The target is a CopC domain-containing protein from Alphaproteobacteria.

Target sequence: MRRSLLQVAVLASGFAWAAAMPASAGTVLISADEAKLPPPAGAVAVATRGITRGPKIAYVATADPAKSPMRLQLKFESFGGSKIDTDSLKVTYIKNPAIDLTPRLKPFVKPDGIDMPDAELPAGDHVIRVDVKDSEGRTASTSFTLKVAP

Starting minibinder: QNPYFDELPSYDQKVYRILSRRYSDLFEKKGMSDEERFEFIEKEGSKLFDEFEEKFGKNDKAFLKSLQ

Modelled complex:
Amino acid sequence: MRRSLLQVAVLASGFAWAAAMPASAGTVLISADEAKLPPPAGAVAVATRGITRGPKIAYVATADPAKSPMRLQLKFESFGGSKIDTDSLKVTYIKNPAIDLTPRLKPFVKPDGIDMPDAELPAGDHVIRVDVKDSEGRTASTSFTLKVAP
Amino acid sequence: QNPYFDELPSYDQKVYRILSRRYSDLFEKKGMSDEERFEFIEKEGSKLFDEFEEKFGKNDKAFLKSLQ
Repeated sequence: MRRSLLQVAVLASGFAWAAAMPASAGTVLISADEAKLPPPAGAVAVATRGITRGPKIAYVATADPAKSPMRLQLKFESFGGSKIDTDSLKVTYIKNPAIDLTPRLKPFVKPDGIDMPDAELPAGDHVIRVDVKDSEGRTASTSFTLKVAP
Repeated sequence: QNPYFDELPSYDQKVYRILSRRYSDLFEKKGMSDEERFEFIEKEGSKLFDEFEEKFGKNDKAFLKSLQ
């Protein structure tokens, strides 16, 4: 029911609407305007070359498709006694222009991965690229699609 | 340096130099191109790294020493 000027006279209703508001605190990962951006023309994956075993990045899907807000979970693995260099992390939303998501994820980054519990993003398919190095300069790069239900 | 070397991580560049020297006679005898040499070193280096880690544990410094 649309609120009218006649409801302004009921001051106690303001307390009731405050009690009905959801307490959930999501963090916007991708805005509706960003999701409307066109895909890049001829996106080219740059292959990294290596000799020794570099780090691995794994996307941990909790649901496919997910509902927003969703848990965004990545796992990092290192080898050879190296450690993940979390300062090297780059997370990119693959659009034209590309959107740097790294600052939005920074509070949720740990040495062994990313765990963003209440990521908000619009319905649709979202291609994300993640790049990270280990302490020996070995690089991991991966892309995955976040599928979000209407 | 060739384009394959320049794109390697710094640790892997050290491994490449050592193995390139170790197998230089083989590479010359077989007339291997830069790409063929890189693919050989990539495969051999990966194998040696995995074997070392399995036998002696995770130690990047010790692995590099073991090659020298």

All structures and outcomes here come from computed predictions, not from binding measurements.

What happens when the binder's glutamate 42 changes to glutamine, phenylalanine 49 to glutamine and aspartate 60 to serine?

Result: Predicted binding is weaker, with no reliable pose. In the parent sequence, Glu42 (helix 2) and Asp60 (helix 3) form salt bridges with target Arg49 and Arg138, respectively, while Phe49 (helix 2) rests against target Thr52 and Arg53. Removing the charges and the ring together may cost too much.

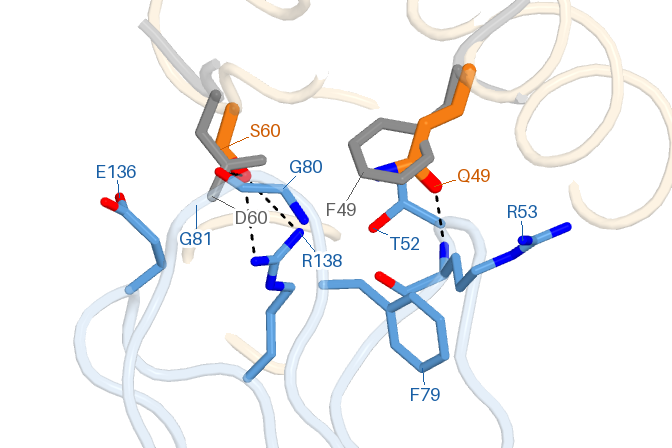
Aspartate 60 to serine and phenylalanine 49 to glutamine near target Thr52, Arg53 and Arg138, with old side chains gray, new ones orange and target residues blue. In every panel, a dashed line is a polar contact in that particular model; the text counts only contacts that most of the models share.

How does a mutant with tyrosine 4 to asparagine, aspartate 12 to valine and asparagine 59 to serine fare?

Result: It scores below the parent sequence and cannot be placed confidently. Loop residues Tyr4 and Asn59 only graze the target, but Asp12 in helix 1 hydrogen-bonds to the backbone of target Ile51 and Thr52. Valine's side chain cannot, making it the likeliest cause.

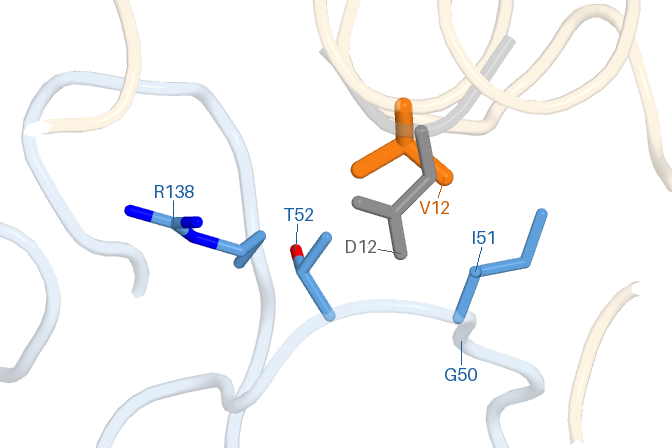
Aspartate 12 to valine, overlaid on the parent's pose beside target Ile51 and Thr52.

What about glutamate 7 to aspartate, aspartate 12 to leucine and glutamate 42 to lysine?

Result: This mutant is predicted to bind more weakly, and its pose is uncertain. Glu7, in a loop, only brushes target Arg49. More probably, leucine forfeits Asp12's hydrogen bonds, and Lys42 replaces attraction to target Arg49 with repulsion.

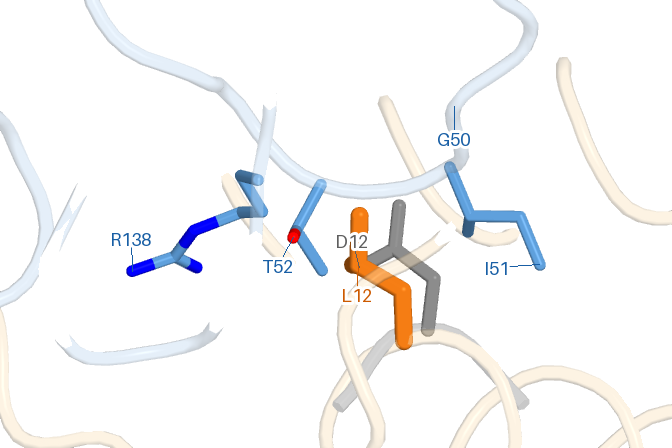
Aspartate 12 to leucine, overlaid on the parent's pose beside target Ile51 and Thr52.

What follows from phenylalanine 49 to tyrosine with aspartate 60 to asparagine?

Result: Predicted binding is weaker. Tyrosine adds a hydroxyl to the ring beside target Thr52, and asparagine removes the charge paired with target Arg138. Without a dependable pose, neither can be singled out.

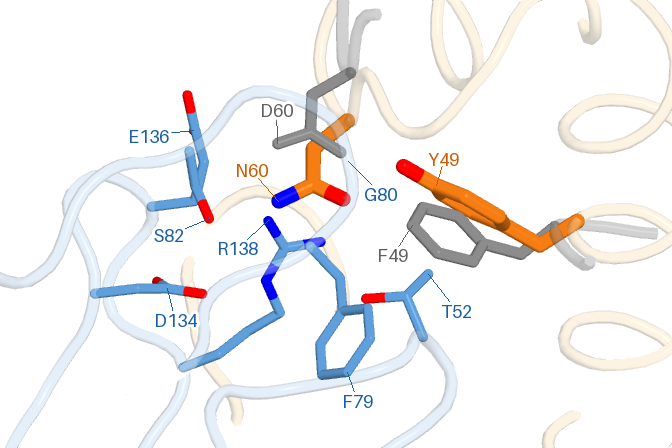
Aspartate 60 to asparagine and phenylalanine 49 to tyrosine, overlaid on the parent's pose near target Thr52, Gly80 and Arg138.

Suppose asparagine 59 changes to aspartate, and aspartate 60 to asparagine?

Result: The mutant scores below the parent sequence, again without a trustworthy pose. The swap moves a negative charge from target Arg138's partner to a position that only skims target Gly80. In this background, losing the salt bridge may matter.

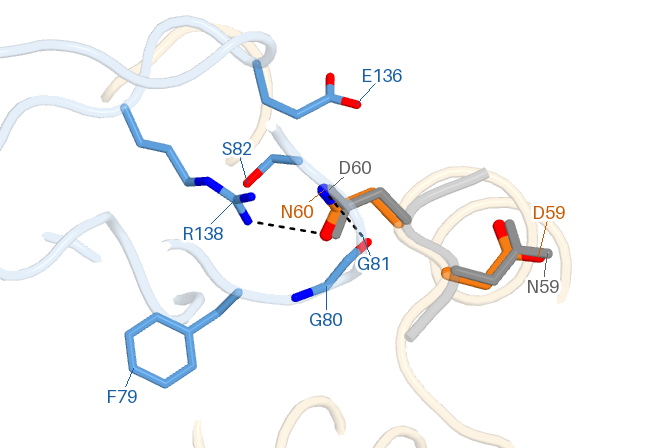
Aspartate 60 to asparagine and asparagine 59 to aspartate near target Gly80, Glu136 and Arg138.

How do proline 9 to serine, serine 46 to leucine and asparagine 59 to aspartate affect the binder?

Result: The mutant is predicted to bind more tightly and becomes the parent sequence. Loop residue Ser9 keeps proline's contact with target Arg138 and adds Gly137. In helix 2, Leu46 retains serine's backbone hydrogen bond to target Ile51, and now also packs against Ile51, Thr52 and Arg53, plausibly burying more surface. Asp59 gains a backbone hydrogen bond to target Gly80. Any of these could contribute.

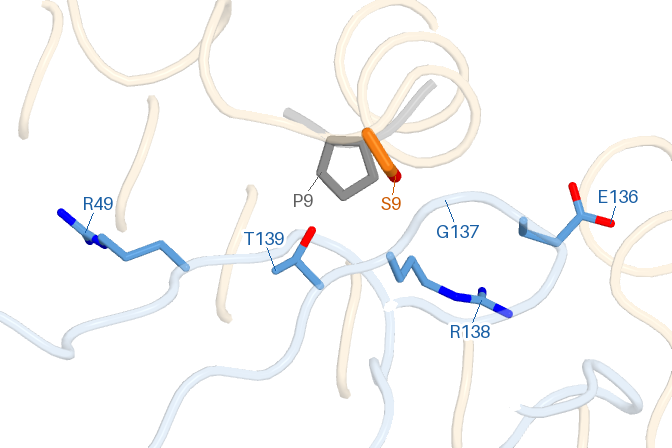
Proline 9 to serine beside target Gly137 and Arg138.

What is the effect of tyrosine 4 to phenylalanine, phenylalanine 38 to histidine and lysine 58 to isoleucine?

Result: Predicted binding is much weaker, and no convincing pose emerges. Tyr4 is peripheral, but Phe38 in helix 2 lies against target Arg49 and Ile51, and loop residue Lys58 against target Gly80. Smaller, more polar histidine may cover its patch poorly, and branched isoleucine may disturb the binder's loop.

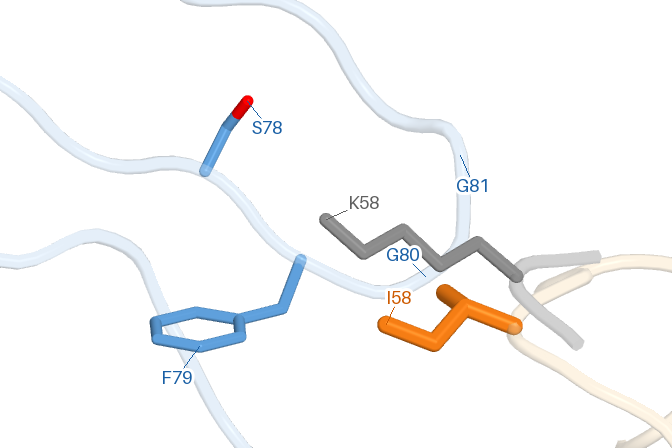
Lysine 58 to isoleucine near target Phe79, Gly80 and Gly81.

What does pairing phenylalanine 49 to tyrosine with glutamate 53 to methionine do?

Result: This mutant scores above the parent sequence and replaces it. Tyr49 loses phenylalanine's packing against target Phe79 and Gly80 but stays against Thr52 and Arg53, and it hydrogen-bonds to Gly80's backbone. Glu53, in helix 2, previously bonded to that backbone; Met53 packs against Gly80 instead. The pair seems to trade roles, which suits a glycine's exposed backbone.

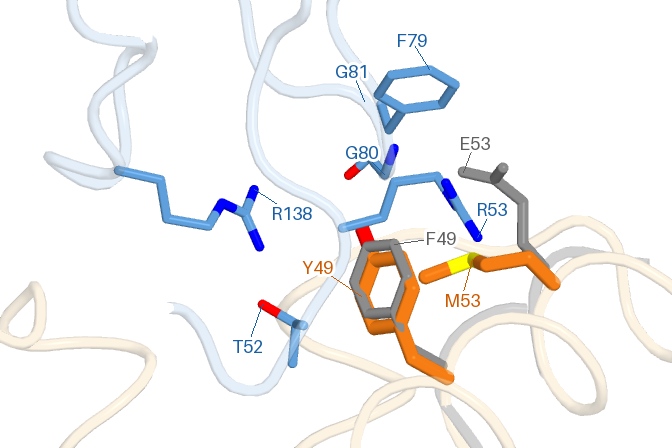
Phenylalanine 49 to tyrosine and glutamate 53 to methionine near target Thr52, Arg53 and Gly80.

How does the binder respond to leucine 46 to aspartate and aspartate 60 to tyrosine?

Result: It is predicted to bind far more weakly, with no reliable pose. Asp46 puts a charge where leucine packs against target Arg53. Tyr60 gives up the salt bridge to target Arg138 and may crowd the Gly80 loop.

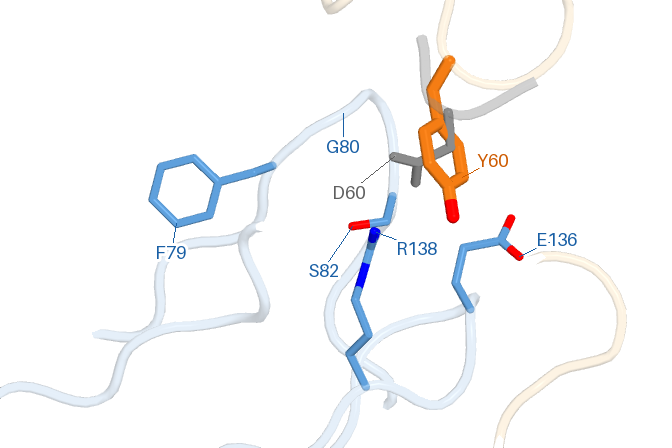
Aspartate 60 to tyrosine, overlaid on the parent's pose near target Gly80, Glu136 and Arg138.

And leucine 8 to aspartate, serine 9 to aspartate and aspartate 60 to leucine?

Result: The mutant scores far below the parent sequence, and its placement is unresolved. Leu8's nonpolar contact with target Ile51 is ill suited to a charge, Asp9 adds another charge where serine meets target Gly137 and Arg138, and Leu60 offers no polar group to target Glu136 or Arg138. Their separate costs are unknown.

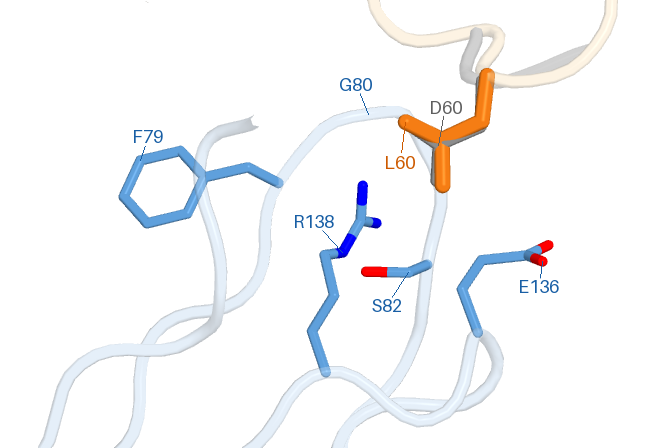
Aspartate 60 to leucine, overlaid on the parent's pose near target Gly80, Glu136 and Arg138.

What if serine 10 changes to alanine, tyrosine 11 to phenylalanine and tyrosine 49 to phenylalanine?

Result: Predicted binding is weaker. In helix 1, Ala10 loses serine's faint contact with target Glu136, while Phe11 packs against target Thr52 and Glu136 as tyrosine did. Phe49 reaches target Phe79 but loses the hydrogen bond to Gly80, the most plausible cost.

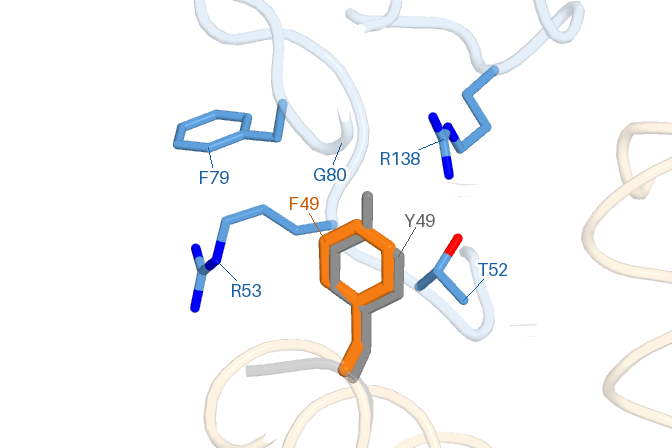
Tyrosine 49 to phenylalanine near target Thr52, Phe79 and Gly80.

Where do isoleucine 41 to valine and methionine 53 to histidine leave the design?

Result: It scores below the parent sequence. In helix 2, the shorter Val41 hardly reaches target Ile51, which isoleucine packed against, and His53 only grazes target Phe79 and Gly80. Binder Val15 also loses contact with target Ile51 and Thr52. Looser packing apparently outweighs gains elsewhere, including a hydrogen bond from binder Asp60 to target Ser82.

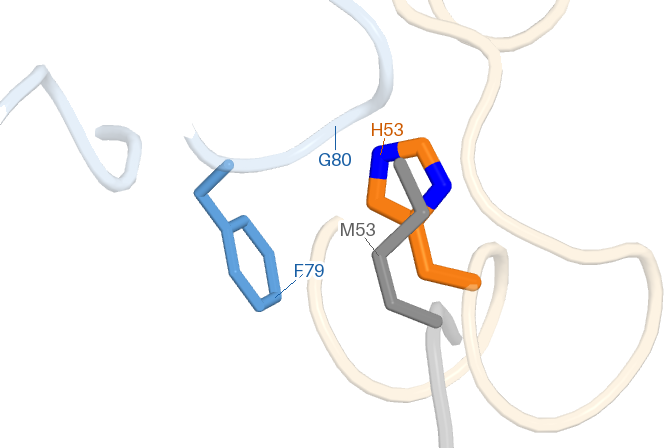
Methionine 53 to histidine beside target Phe79 and Gly80.

What comes of tyrosine 49 to phenylalanine, methionine 53 to glutamate and aspartate 59 to proline?

Result: The mutant is predicted to bind more weakly. The hydrogen bond to target Gly80 passes from position 49 back to Glu53, methionine's packing disappears, and Pro59 settles against Gly80. This is consistent with a preference for Tyr49 with Met53, though proline could also contribute.

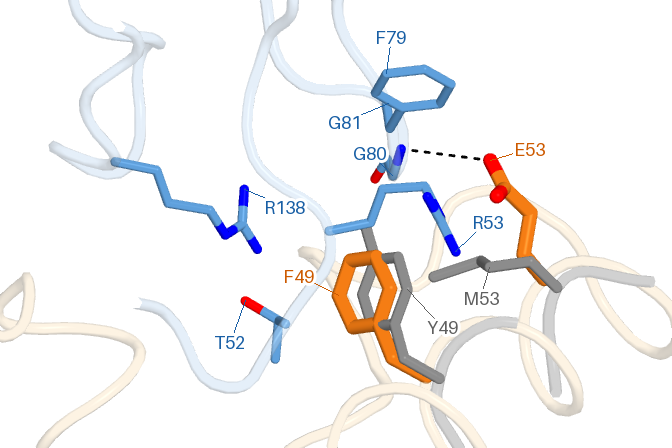
Tyrosine 49 to phenylalanine and methionine 53 to glutamate near target Arg53, Gly80 and Arg138.

How does a mutant with tyrosine 4 to histidine, serine 10 to alanine and aspartate 60 to asparagine compare?

Result: Predicted binding is stronger, and all three changes enter the parent sequence. His4 and Ala10 remain marginal contacts. Asp60 paired with target Arg138 but sat near the like-charged Glu136; neutral Asn60 hydrogen-bonds to Glu136 instead and keeps the backbone bond to Gly80. Binder Tyr49 now hydrogen-bonds to target Arg138. Relief of repulsion may explain the gain, but Asn60 also appears in two earlier mutants that score below their parent, so context seems to matter.

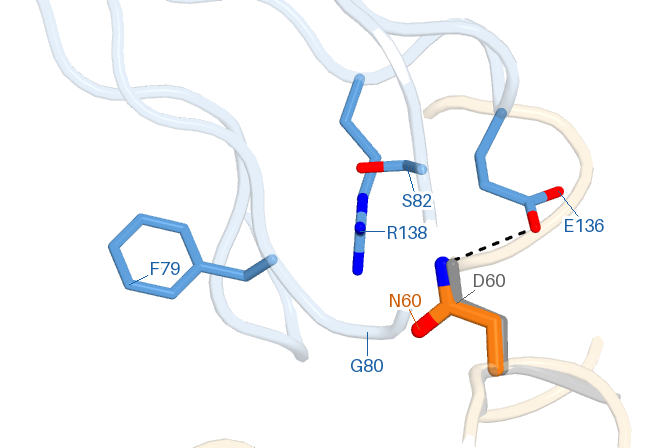
Aspartate 60 to asparagine near target Gly80, Glu136 and Arg138.

What happens with aspartate 12 to asparagine, phenylalanine 38 to glutamine and aspartate 50 to glutamine?

Result: The mutant scores far below the parent sequence and has no dependable pose. Asn12 trades a hydrogen-bond acceptor for a donor, probably a poorer match to the target backbone at Ile51 and Thr52. Gln38 removes the ring against target Arg49, and Gln50, in helix 2, cannot keep the salt bridge to target Arg53.

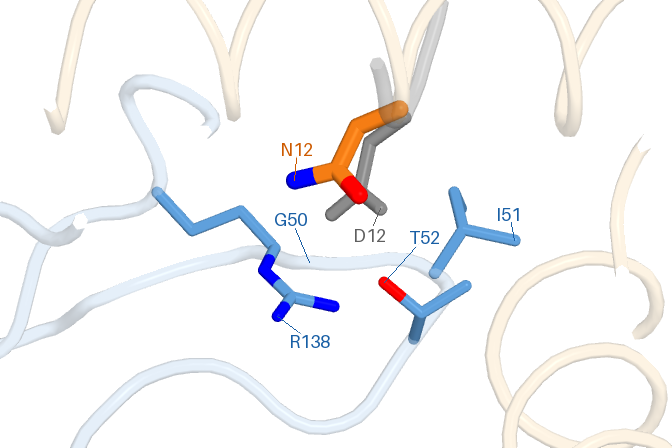
Aspartate 12 to asparagine, overlaid on the parent's pose near target Ile51, Thr52 and Arg138.

What about histidine 4 to tryptophan with aspartate 12 to serine?

Result: Predicted binding is much weaker. Trp4 loses histidine's slight contact with target Arg49. Ser12 only brushes target Ile51, Thr52 and Arg138, with none of aspartate's hydrogen bonds, and binder Asn60's bond to target Glu136 also disappears. Serine seems too short to anchor this region.

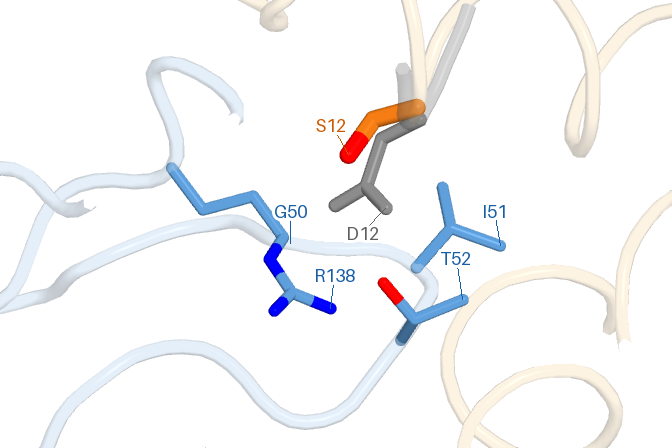
Aspartate 12 to serine near target Ile51, Thr52 and Arg138.

How do aspartate 12 to valine and aspartate 59 to serine fare together?

Result: This mutant is predicted to bind far more weakly, without a credible pose. Asp59 only skims target Gly80 and Gly81, so the loss of Asp12's hydrogen bonds is again the likelier explanation.

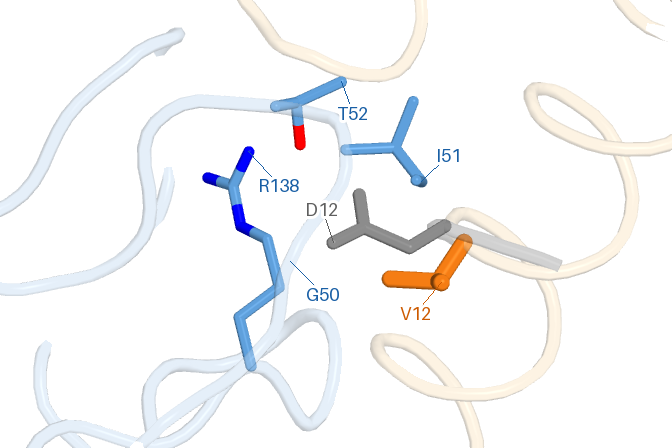
Aspartate 12 to valine, overlaid on the parent's pose near target Gly50, Ile51 and Thr52.

The best design is the parent sequence carrying His4, Ser9, Ala10, Leu46, Tyr49, Met53, Asp59 and Asn60. It scores far above the start and has a confidently predicted interface.

Final sequence: QNPHFDELSAYDQKVYRILSRRYSDLFEKKGMSDEERFEFIEKEGLKLYDEFMEKFGKDNKAFLKSLQ

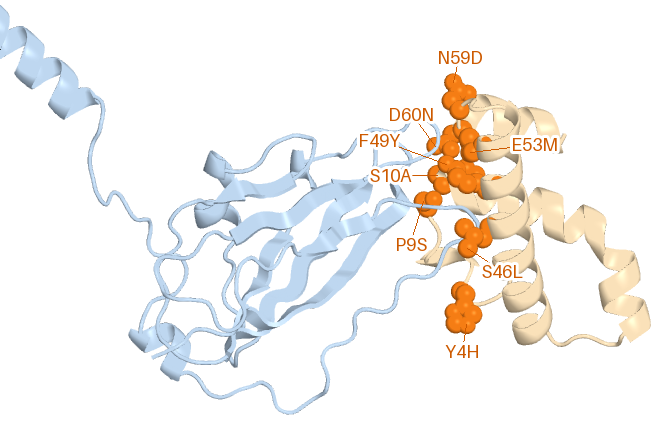
The whole final complex, with the target pale blue, the binder pale orange and side chains that differ from the start as orange spheres.

The predictions favor a binder that grips the target loop from Arg49 to Arg53. Binder Asp12 appears central, hydrogen-bonding to that loop's backbone: every mutant replacing it scores below its parent, though each carries other changes. Around it, hydrophobic or aromatic side chains at binder positions 8, 11, 15, 16, 38, 41 and 46 cover the loop, while acidic Glu42 and Asp50 pair with target Arg49 and Arg53.

Near target Gly80, Glu136 and Arg138, the predictions favor a hydroxyl-bearing ring at binder position 49, flexible methionine at 53 and, in this background, neutral, polar asparagine at 60. They argue against replacing Asp12, removing the charges at 42 and 50, shrinking or adding charge to the hydrophobic contacts, and putting leucine or tyrosine at 60.